The target is an ERCC4 domain-containing protein from a Deltaproteobacteria bacterium.

Target sequence: MNTSNEKITIIIDTREQLPYRFPHPTLRKALPAGDYSLLGYESKMALERKTKADAYGTIGKGRSRFVVELERLATYDYAAIIVESSLSDFLKPPPRSKLHPKSAINSLIAWSIRYNISVFFTDNRTLGQTVALRLLEKYWKGQQHHIK

Starting antibody Fv, numbered sequentially along each chain: VH: EVQLVESGPALVKPTQTLTLTCSFSGFSLSDKGFGASWIRQPPGKALEWLALIQNYRKNDYITYSSSLKTRLTISKDTSKSQVVLTMTNMDPVDTATYYCARLGTDEDPWWRKFALWGRGTLVTVSS VL: QPVLTQPPSASGTPGQRVTISCSGSSSNIDYNFISWYQQVPGTAPKLLIYGDNKRPSGVPDRFSGSKSATSASLAISGLQSEDEADYYCAARIVSDDVYWVFGGGTKLTVL

Modelled complex:
């Protein structure tokens, strides 16, 4: 009995300066949107990684550019935003931010609904990496089962 | 070759409801990233944006000009390749050429531009 | 107060470089994407510039766009007689919702 498993390969966007580390092969490649994807699924699945400071800057002054990215991600089969903060810590704005935390969280909530994008508050980078890995693996596994 | 053609009545009486249809050819309205708008232009005056419809996957995202939103409805019929605008309670100040436009292009489907325009249809509102 | 303000007219001679401005608040200009449209009288508008400074295929490179905090500009170098038209800027404004506004238009006369 022959079983053939195609190996998972994780795509890391070329702009990701300090990427997560994964126990699978990785390839650096420019992605149309997001920071992480899978080889063969670059326009079907993507993950966006944000620190709390990145999120506040993006939701604030970077808003129009980020919404263009979210609109692209909304055409994908699956997309998620990983915020490397707890929800309670996210409600404490970073230093010198002029964006009210209620506005920041309400924007993420509205966008999750409008663009059908999952949002994960993962407490820290280590748990962010774990969540990213599981999302990539679960999506990959789901695509392989459609064949058989 | 993508084309957009507006159709509807040339003359409408005050208080009546206007229905305009934009027919698309060479492009599927069910494609991911579809977007369309209606824009009008009163004779000799500036362009005025009216409504937006964007299809990300299953959900349509719809927005309207704030000053006209209570009078406007935009919808699409994928099976007929049509986008429809309805505008209630027409008034002579609504006399304008009405354009439909596609957001994005075949090369860049993202929502930053009115990439392709129909030729427009003149609607006159008078008794 | 219009959201986007354009001069009502501009003029130049063939070969000259002409700029058309589009002014507004920083929340309307700097934070949002600007696009430019050419409308020859009696015809539909045609896209010239999007995303502040990008040209779609088929638009000559003598058309260019730029933006500062409160102003966007369309530049036309090597002005030609067929450039005589109305020019509109538009902003794709993102607040709670996404909506669009057009400038009042600029009539360019080629002398």
């Amino acid at each position: 009995m022959n079983t053939s498993n195609e190996k998972i390969t994780i795509i890391i966007d070329t702009r990701e300066q300090l990427p997560y580390r994964f126990p699978h092969p990785t390839l650096r490649k420019a992605l149309p949107a997001g920071d992480y994807s899978l080889l063969g699924y670059e326009s079907k699945m993507a993950l966006e990684r944000k620190t709390k400071a990145d999120a506040y800057g993006t939701i604030g002054k970077g808003r129009s550019r980020f919404v263009v990215e979210l609109e692209r991600l909304a055409t994908y089969d699956y997309a998620a935003i990983i915020v490397e903060s707890s929800l309670s810590d996210f409600l404490k704005p970073p230093p010198r931010s002029k964006l009210h935390p209620k506005s920041a969280i309400n924007s993420l909530i509205a966008w999750s609904i409008r663009y059908n994008i999952s949002v994960f508050f993962t407490d820290n980078r280590t748990l962010g990496q774990t969540v990213a890995l599981r999302l990539l693996e679960k999506y990959w596994k789901g695509q392989q089962h459609h064949i058989k | 070759e993508v084309q957009l053609v507006e159709s509807g009545p040339a003359l409408v009486k005050p208080t009546q409801t206007l229905t305009l249809t934009c027919s698309f050819s060479g492009f599927s309205l069910s494609d991911k990233g579809f977007g369309a708008s209606w824009i009008r232009q009163p004779p000799g005056k500036a362009l005025e944006w009216l409504a937006l419809i964007q299809n990300y996957r299953k959900n349509d995202y719809i927005t309207y000009s704030s000053s006209l939103k209570t009078r406007l409805t935009i919808s699409k019929d994928t099976s007929k390749s049509q986008v429809v605008l309805t505008m209630t309670n027409m008034d002579p100040v609504d006399t304008a050429t009405y354009y439909c436009a596609r957001l994005g292009t075949d090369e860049d489907p993202w929502w930053r531009k009115f990439a392709l325009w129909g030729r427009g249809t003149l609607v006159t509102v008078s008794s | 107060q219009p959201v986007l303000t354009q001069p009502p007219s501009a003029s130049g001679t063939p070969g000259q470089r002409v700029t058309i401005s589009c002014s507004g608040s920083s929340s309307n200009i700097d934070y949002n994407f600007i696009s430019w449209y050419q409308q020859v009288p009696g015809t539909a508008p045609k896209l010239l510039i999007y995303g502040d400074n990008k040209r779609p295929s088929g638009v000559p490179d003598r058309f260019s766009g730029s933006k500062s905090a409160t102003s966007a500009s369309l530049a036309i170098s090597g002005l030609q007689s067929e450039d005589e038209a109305d020019y509109y800027c538009a902003a794709r404004i993102v607040s709670d919702d996404v909506y669009w506004v057009f400038g009042g238009g600029t009539k360019l006369t080629v002398l």

Every structure and binding effect described here is computed, not measured.

Q: Heavy Trp111 rests against target Glu71, light Tyr31 meets target Lys61 and Ser64, and the light Asp96 backbone hydrogen-bonds to target Arg114. What is the verdict on heavy W111F + light Y31D + light D96E?

A: Detrimental, by prediction. Phe111 loses steady contact, Asp31 keeps only a backbone bond to Ser64, and Glu96 hardly reaches Arg114. Smaller side chains at 111 and 31 probably cover less surface, but the effects cannot be separated.

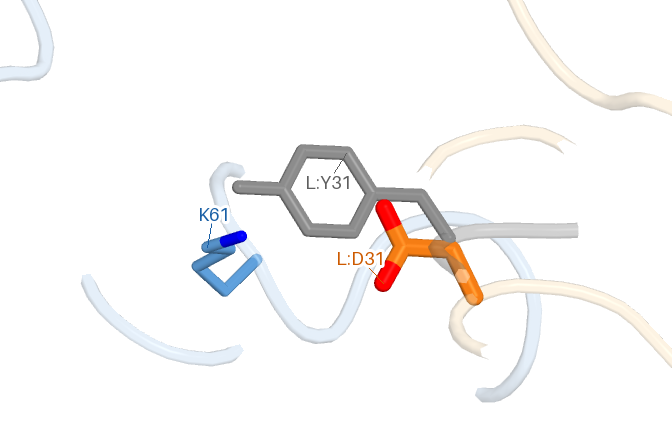
Light Y31D beside target Lys61, with the old side chain gray, the new one orange and the target blue. Each close-up shows one of several predicted models, with close polar atoms joined by dashes; some don't hold up in repeat predictions, and the text doesn't count them.

Q: Light Asn32 hydrogen-bonds to target Ser64. Is the N32D variant predicted to bind more strongly?

A: No, it appears far weaker, and no reliable complex emerges. Aspartate has the same shape, so the added charge or the missing amide donor may be responsible.

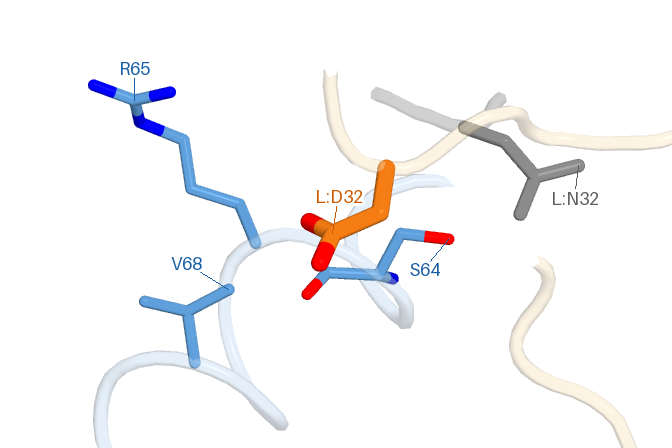
Light N32D near target Ser64, Arg65 and Val68.

Q: Heavy Tyr56 hydrogen-bonds to target Glu71 and touches Ala74 and Tyr115. Heavy Tyr61 leans on target Arg114, while the light Ser95 and Asp96 backbones bond to target Arg63 and Arg114. Would heavy Y56L + heavy Y61K + light S95P + light D96A bind less well than the reference, still the starting design?

A: Yes, much less well in the model, which cannot place the binder confidently. Lysine could repel Arg114, and proline could distort CDR-L3, but neither is tested alone.

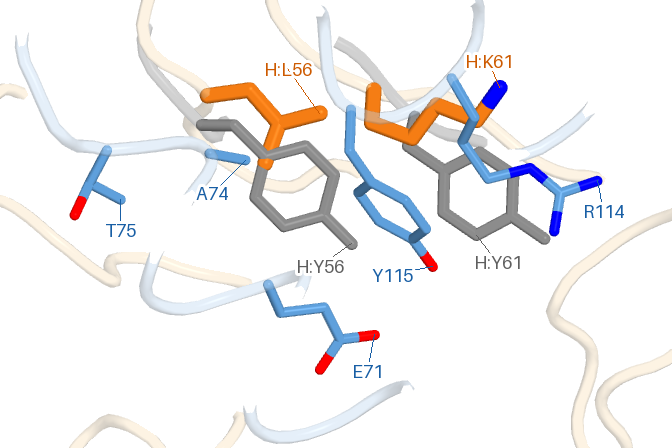
Heavy Y56L and Y61K with target Glu71, Ala74, Arg114 and Tyr115.

Q: Light Val98, in CDR-L3, only grazes target Val67, Glu71 and Tyr115. Would the binder bind better or worse after V98I?

A: Better, as computed, and this becomes the reference. Ile98 settles against Val67, its extra carbon plausibly filling a small gap. Heavy Gln54 and Asn59 gain hydrogen bonds to target Glu71 and the Arg114 backbone, while light Tyr31 and Asn32 lose theirs to target Ser64.

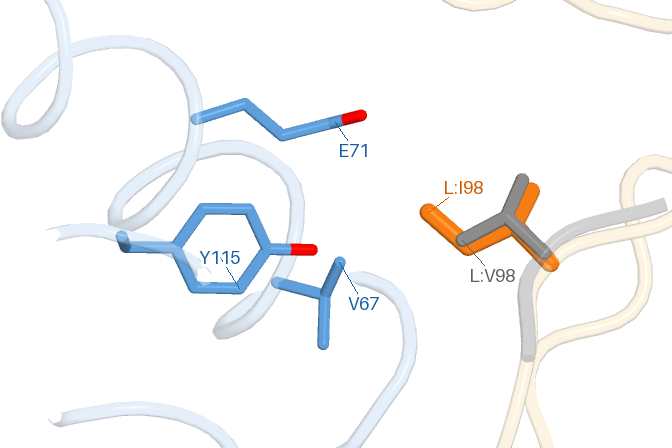
Light V98I among target Val67, Glu71 and Tyr115.

Q: Heavy Tyr61, in CDR-H2, lies against target Arg114. Before I order Y61W, does it hurt binding?

A: Yes, predicted binding suffers badly, with no dependable placement. Both rings can stack with arginine, so tryptophan's bulk or its lack of a hydroxyl may be the problem.

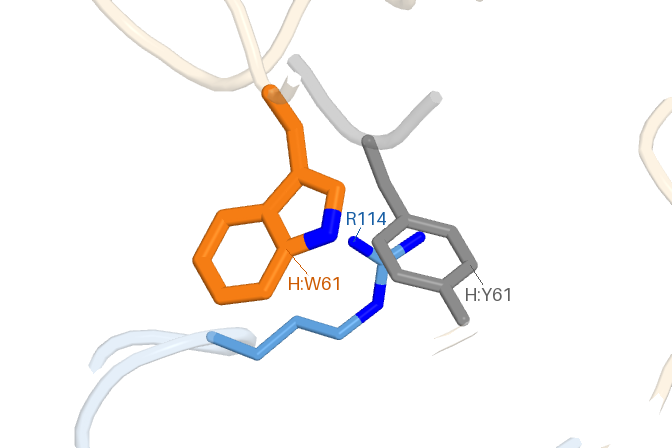
Heavy Y61W beside target Arg114.

Q: Heavy Gly33 skims target Thr75, heavy Asn59 and Tyr61 engage target Arg114, and light Arg92 forms a salt bridge with target Glu71. What is the verdict on heavy G33E + heavy N59Q + heavy Y61K + light R92H?

A: Strongly detrimental in the prediction, leaving the binding mode uncertain. Histidine, shorter and mostly uncharged, is unlikely to keep the salt bridge, though losing Tyr61 could also account for the result.

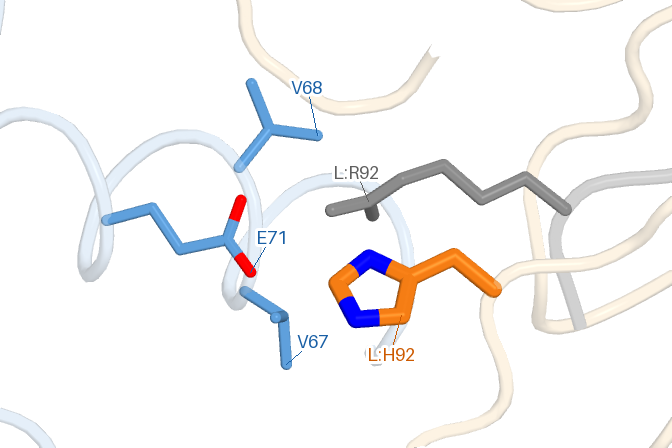
Light R92H near target Val67, Val68 and Glu71.

Q: Light Phe33, in CDR-L1, covers target Arg65 and Val68. Is the F33W variant predicted to bind more strongly?

A: No, it appears much weaker. Trp33 touches the same residues, and only heavy Asn59's bond to target Arg114 disappears, so the contacts explain little. The larger ring may fit the helix surface poorly.

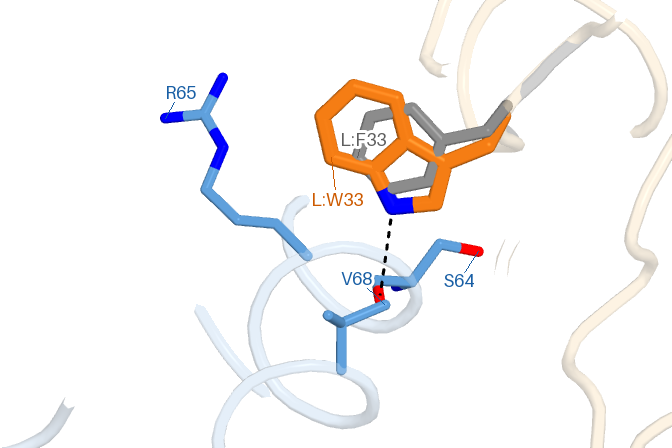
Light F33W against target Ser64, Arg65 and Val68.

Q: Heavy Lys32 touches target Thr75 and bonds to its backbone, light Tyr31 contacts target Lys61, and light Ile98 meets target Val67. Would heavy K32N + light Y31E + light I98F bind less well than the reference?

A: Yes, it is expected to bind far less well. Glu31 keeps the Lys61 contact, but Asn32 loses the hydrogen bond and Phe98 leaves Val67. Heavy Gln54, Arg57 and Asn59 also lose polar contacts, suggesting that CDR-H2 has shifted.

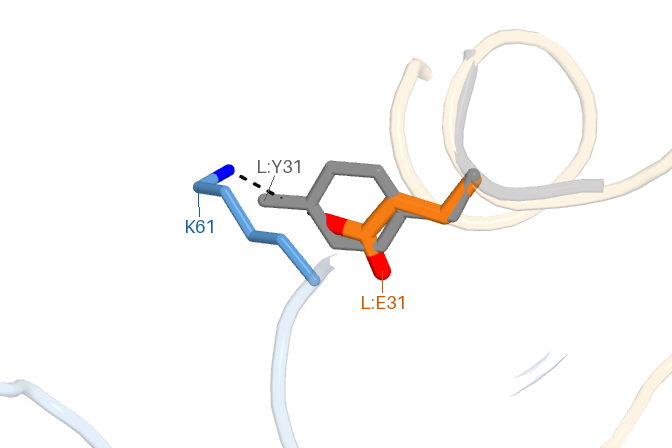
Light Y31E beside target Lys61.

Q: Light Asp30 forms a salt bridge with target Lys61, which Tyr31 also touches. Light Asn32 brushes target Ser64, and light Phe33 covers target Arg65 and Val68. Would binding be better or worse after light D30T + Y31F + N32T + F33R?

A: Much worse, apparently, as the model finds no convincing arrangement. CDR-L1 gives up an acid and gains a base while facing Lys61 and Arg65, probably an unfavorable exchange.

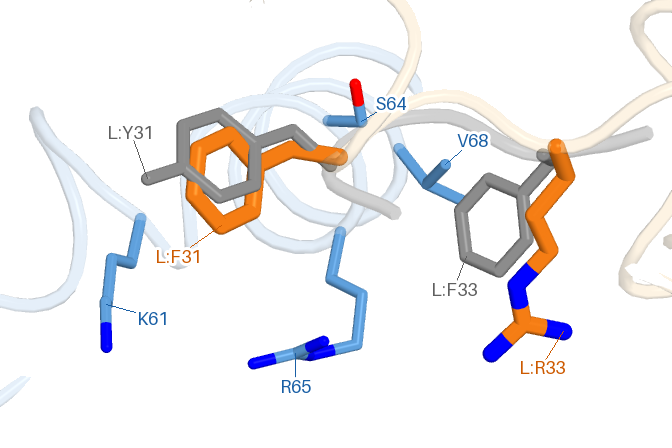
Light Y31F and F33R with target Lys61, Ser64, Arg65 and Val68.

Q: Heavy Tyr56 spans target Glu71, Ala74 and Tyr115, heavy Asn59 and light Asp97 hold target Arg114, and light Tyr31 meets target Lys61. Before I order heavy Y56G + heavy N59V + light Y31R + light D97N, does it hurt binding?

A: Yes, modelled binding drops sharply. Gly56, Val59 and Asn97 all fall out of contact, while Arg31 still reaches Lys61. Removing a ring and Asp97's salt bridge likely outweighs the contacts gained elsewhere.

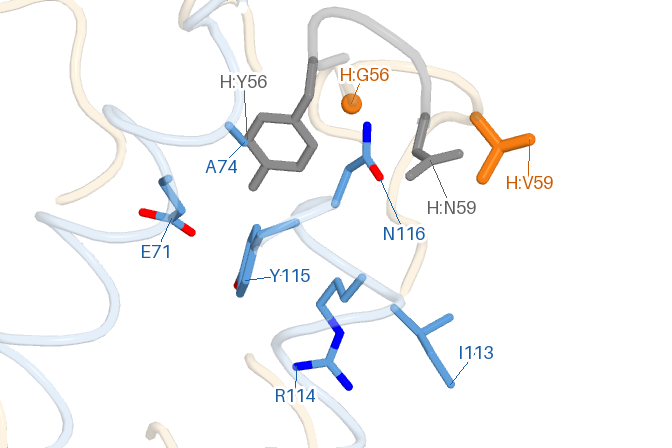
Heavy Y56G and N59V near target Glu71, Ala74, Arg114 and Tyr115.

Q: Heavy Tyr56 bonds to target Glu71 beside Ala74 and Tyr115, heavy Arg112 rests on target Val68, and light Tyr31 touches target Lys61. What is the verdict on heavy Y56L + heavy R112I + light Y31E?

A: Beneficial, by prediction, and all three enter the reference. Leu56 contacts target Arg114 and Tyr115, while Ile112 scarcely meets Val68. Glu31 stays by Lys61, and both it and light Asn32 bond to target Ser64. Less positive charge may suit this basic helix. Y56L and Y31E each appeared in losing combinations, so a group's result says little about one member.

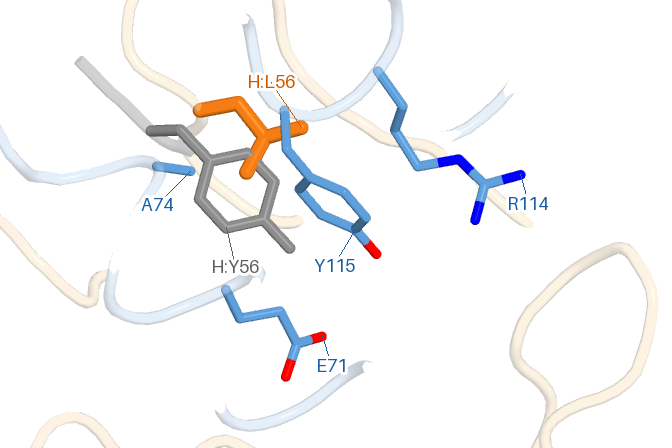
Heavy Y56L among target Glu71, Ala74, Arg114 and Tyr115.

Q: The light Ser95 backbone hydrogen-bonds to target Arg63. Is the S95R variant predicted to bind more strongly?

A: No, it appears comparable, and the reference stands. Arg95 keeps the bond, presumably because it does not involve the side chain.

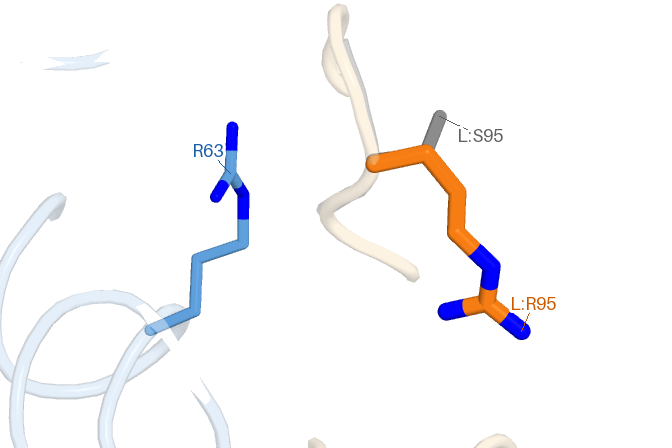
Light S95R beside target Arg63.

Q: With light Ser95 still bonded to target Arg63, would S95D bind less well than the reference?

A: No, about as well in the computation, so serine stays. The backbone bond persists and no salt bridge appears. Opposite charges faring alike suggests that this side chain matters little.

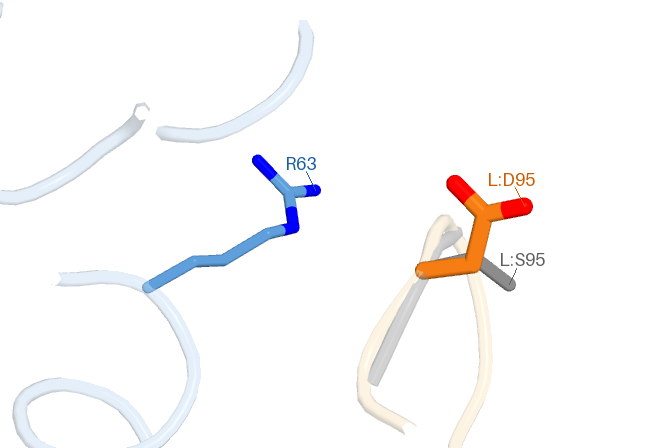
Light S95D beside target Arg63.

Q: Heavy Leu56 contacts target Arg114 and Tyr115, heavy Lys58 grazes target Asn116, and heavy Asp31 and Glu107 make no lasting contact. Would binding be better or worse after heavy D31T + L56F + K58L + E107D?

A: Better, the model predicts, and all four join the reference. Phe56 lies across target Glu71, Ala74 and Tyr115, and heavy Trp111 gains target Thr75. The other three new residues stay off the target, making the ring a plausible but unproven cause.

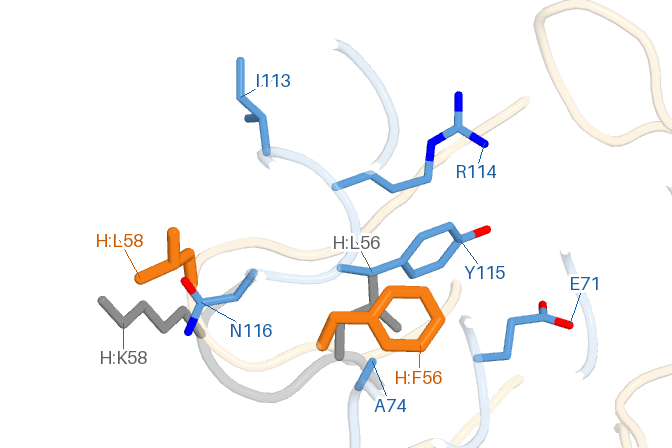
Heavy L56F and K58L near target Glu71, Ala74, Tyr115 and Asn116.

Q: Heavy Phe56 sits against target Glu71, Ala74 and Tyr115. Before I order F56H, does it hurt binding?

A: Yes, predicted binding suffers. His56 touches Tyr115 and Arg114, bonding to the latter's backbone, but leaves Glu71 and Ala74. The new bond seemingly cannot make up for phenylalanine's nonpolar coverage.

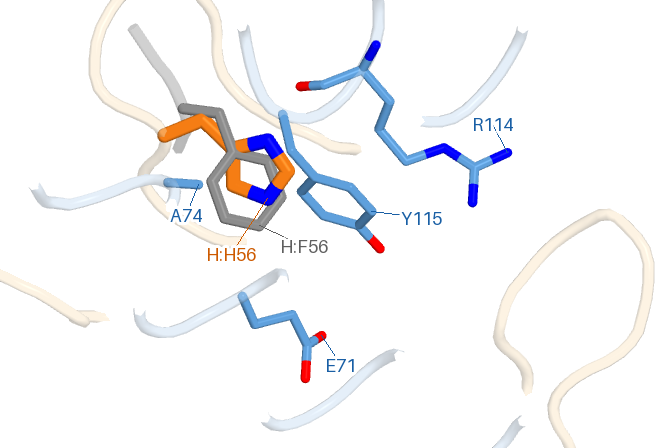
Heavy F56H with target Glu71, Ala74, Arg114 and Tyr115.

The best design carries heavy D31T + Y56F + K58L + R112I + E107D and light Y31E + V98I, and is predicted to bind far better than the start.

Final sequence: VH: EVQLVESGPALVKPTQTLTLTCSFSGFSLSTKGFGASWIRQPPGKALEWLALIQNFRLNDYITYSSSLKTRLTISKDTSKSQVVLTMTNMDPVDTATYYCARLGTDDDPWWIKFALWGRGTLVTVSS VL: QPVLTQPPSASGTPGQRVTISCSGSSSNIDENFISWYQQVPGTAPKLLIYGDNKRPSGVPDRFSGSKSATSASLAISGLQSEDEADYYCAARIVSDDIYWVFGGGTKLTVL

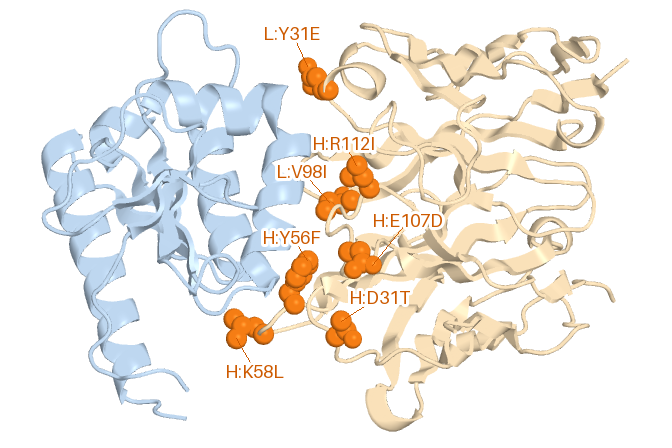
The final complex, with the target pale blue, the binder pale orange and changed side chains as orange spheres.

The predictions favor a binder that covers the target helix from Lys61 to Thr75 and reaches Arg114 and Tyr115. Target Glu71 takes a salt bridge from light Arg92 and a hydrogen bond from heavy Gln54, flanked by heavy Trp111 and Phe56, where a nonpolar ring beats histidine. Target Arg114 pairs with heavy Tyr61 and the acidic light Asp97. Along the helix, the model favors light Asn32 at Ser64, light Phe33 over Val68 and isoleucine over valine at light 98, and accepts light Glu31 by Lys61. Light 95 works through its backbone and tolerates either charge.

The predictions argue against tryptophan at heavy 61 or light 33, and against aspartate at light 32. Less certainly, since these replacements came in groups, they discourage removing the salt bridges or adding positive charge opposite the target's lysine and arginines.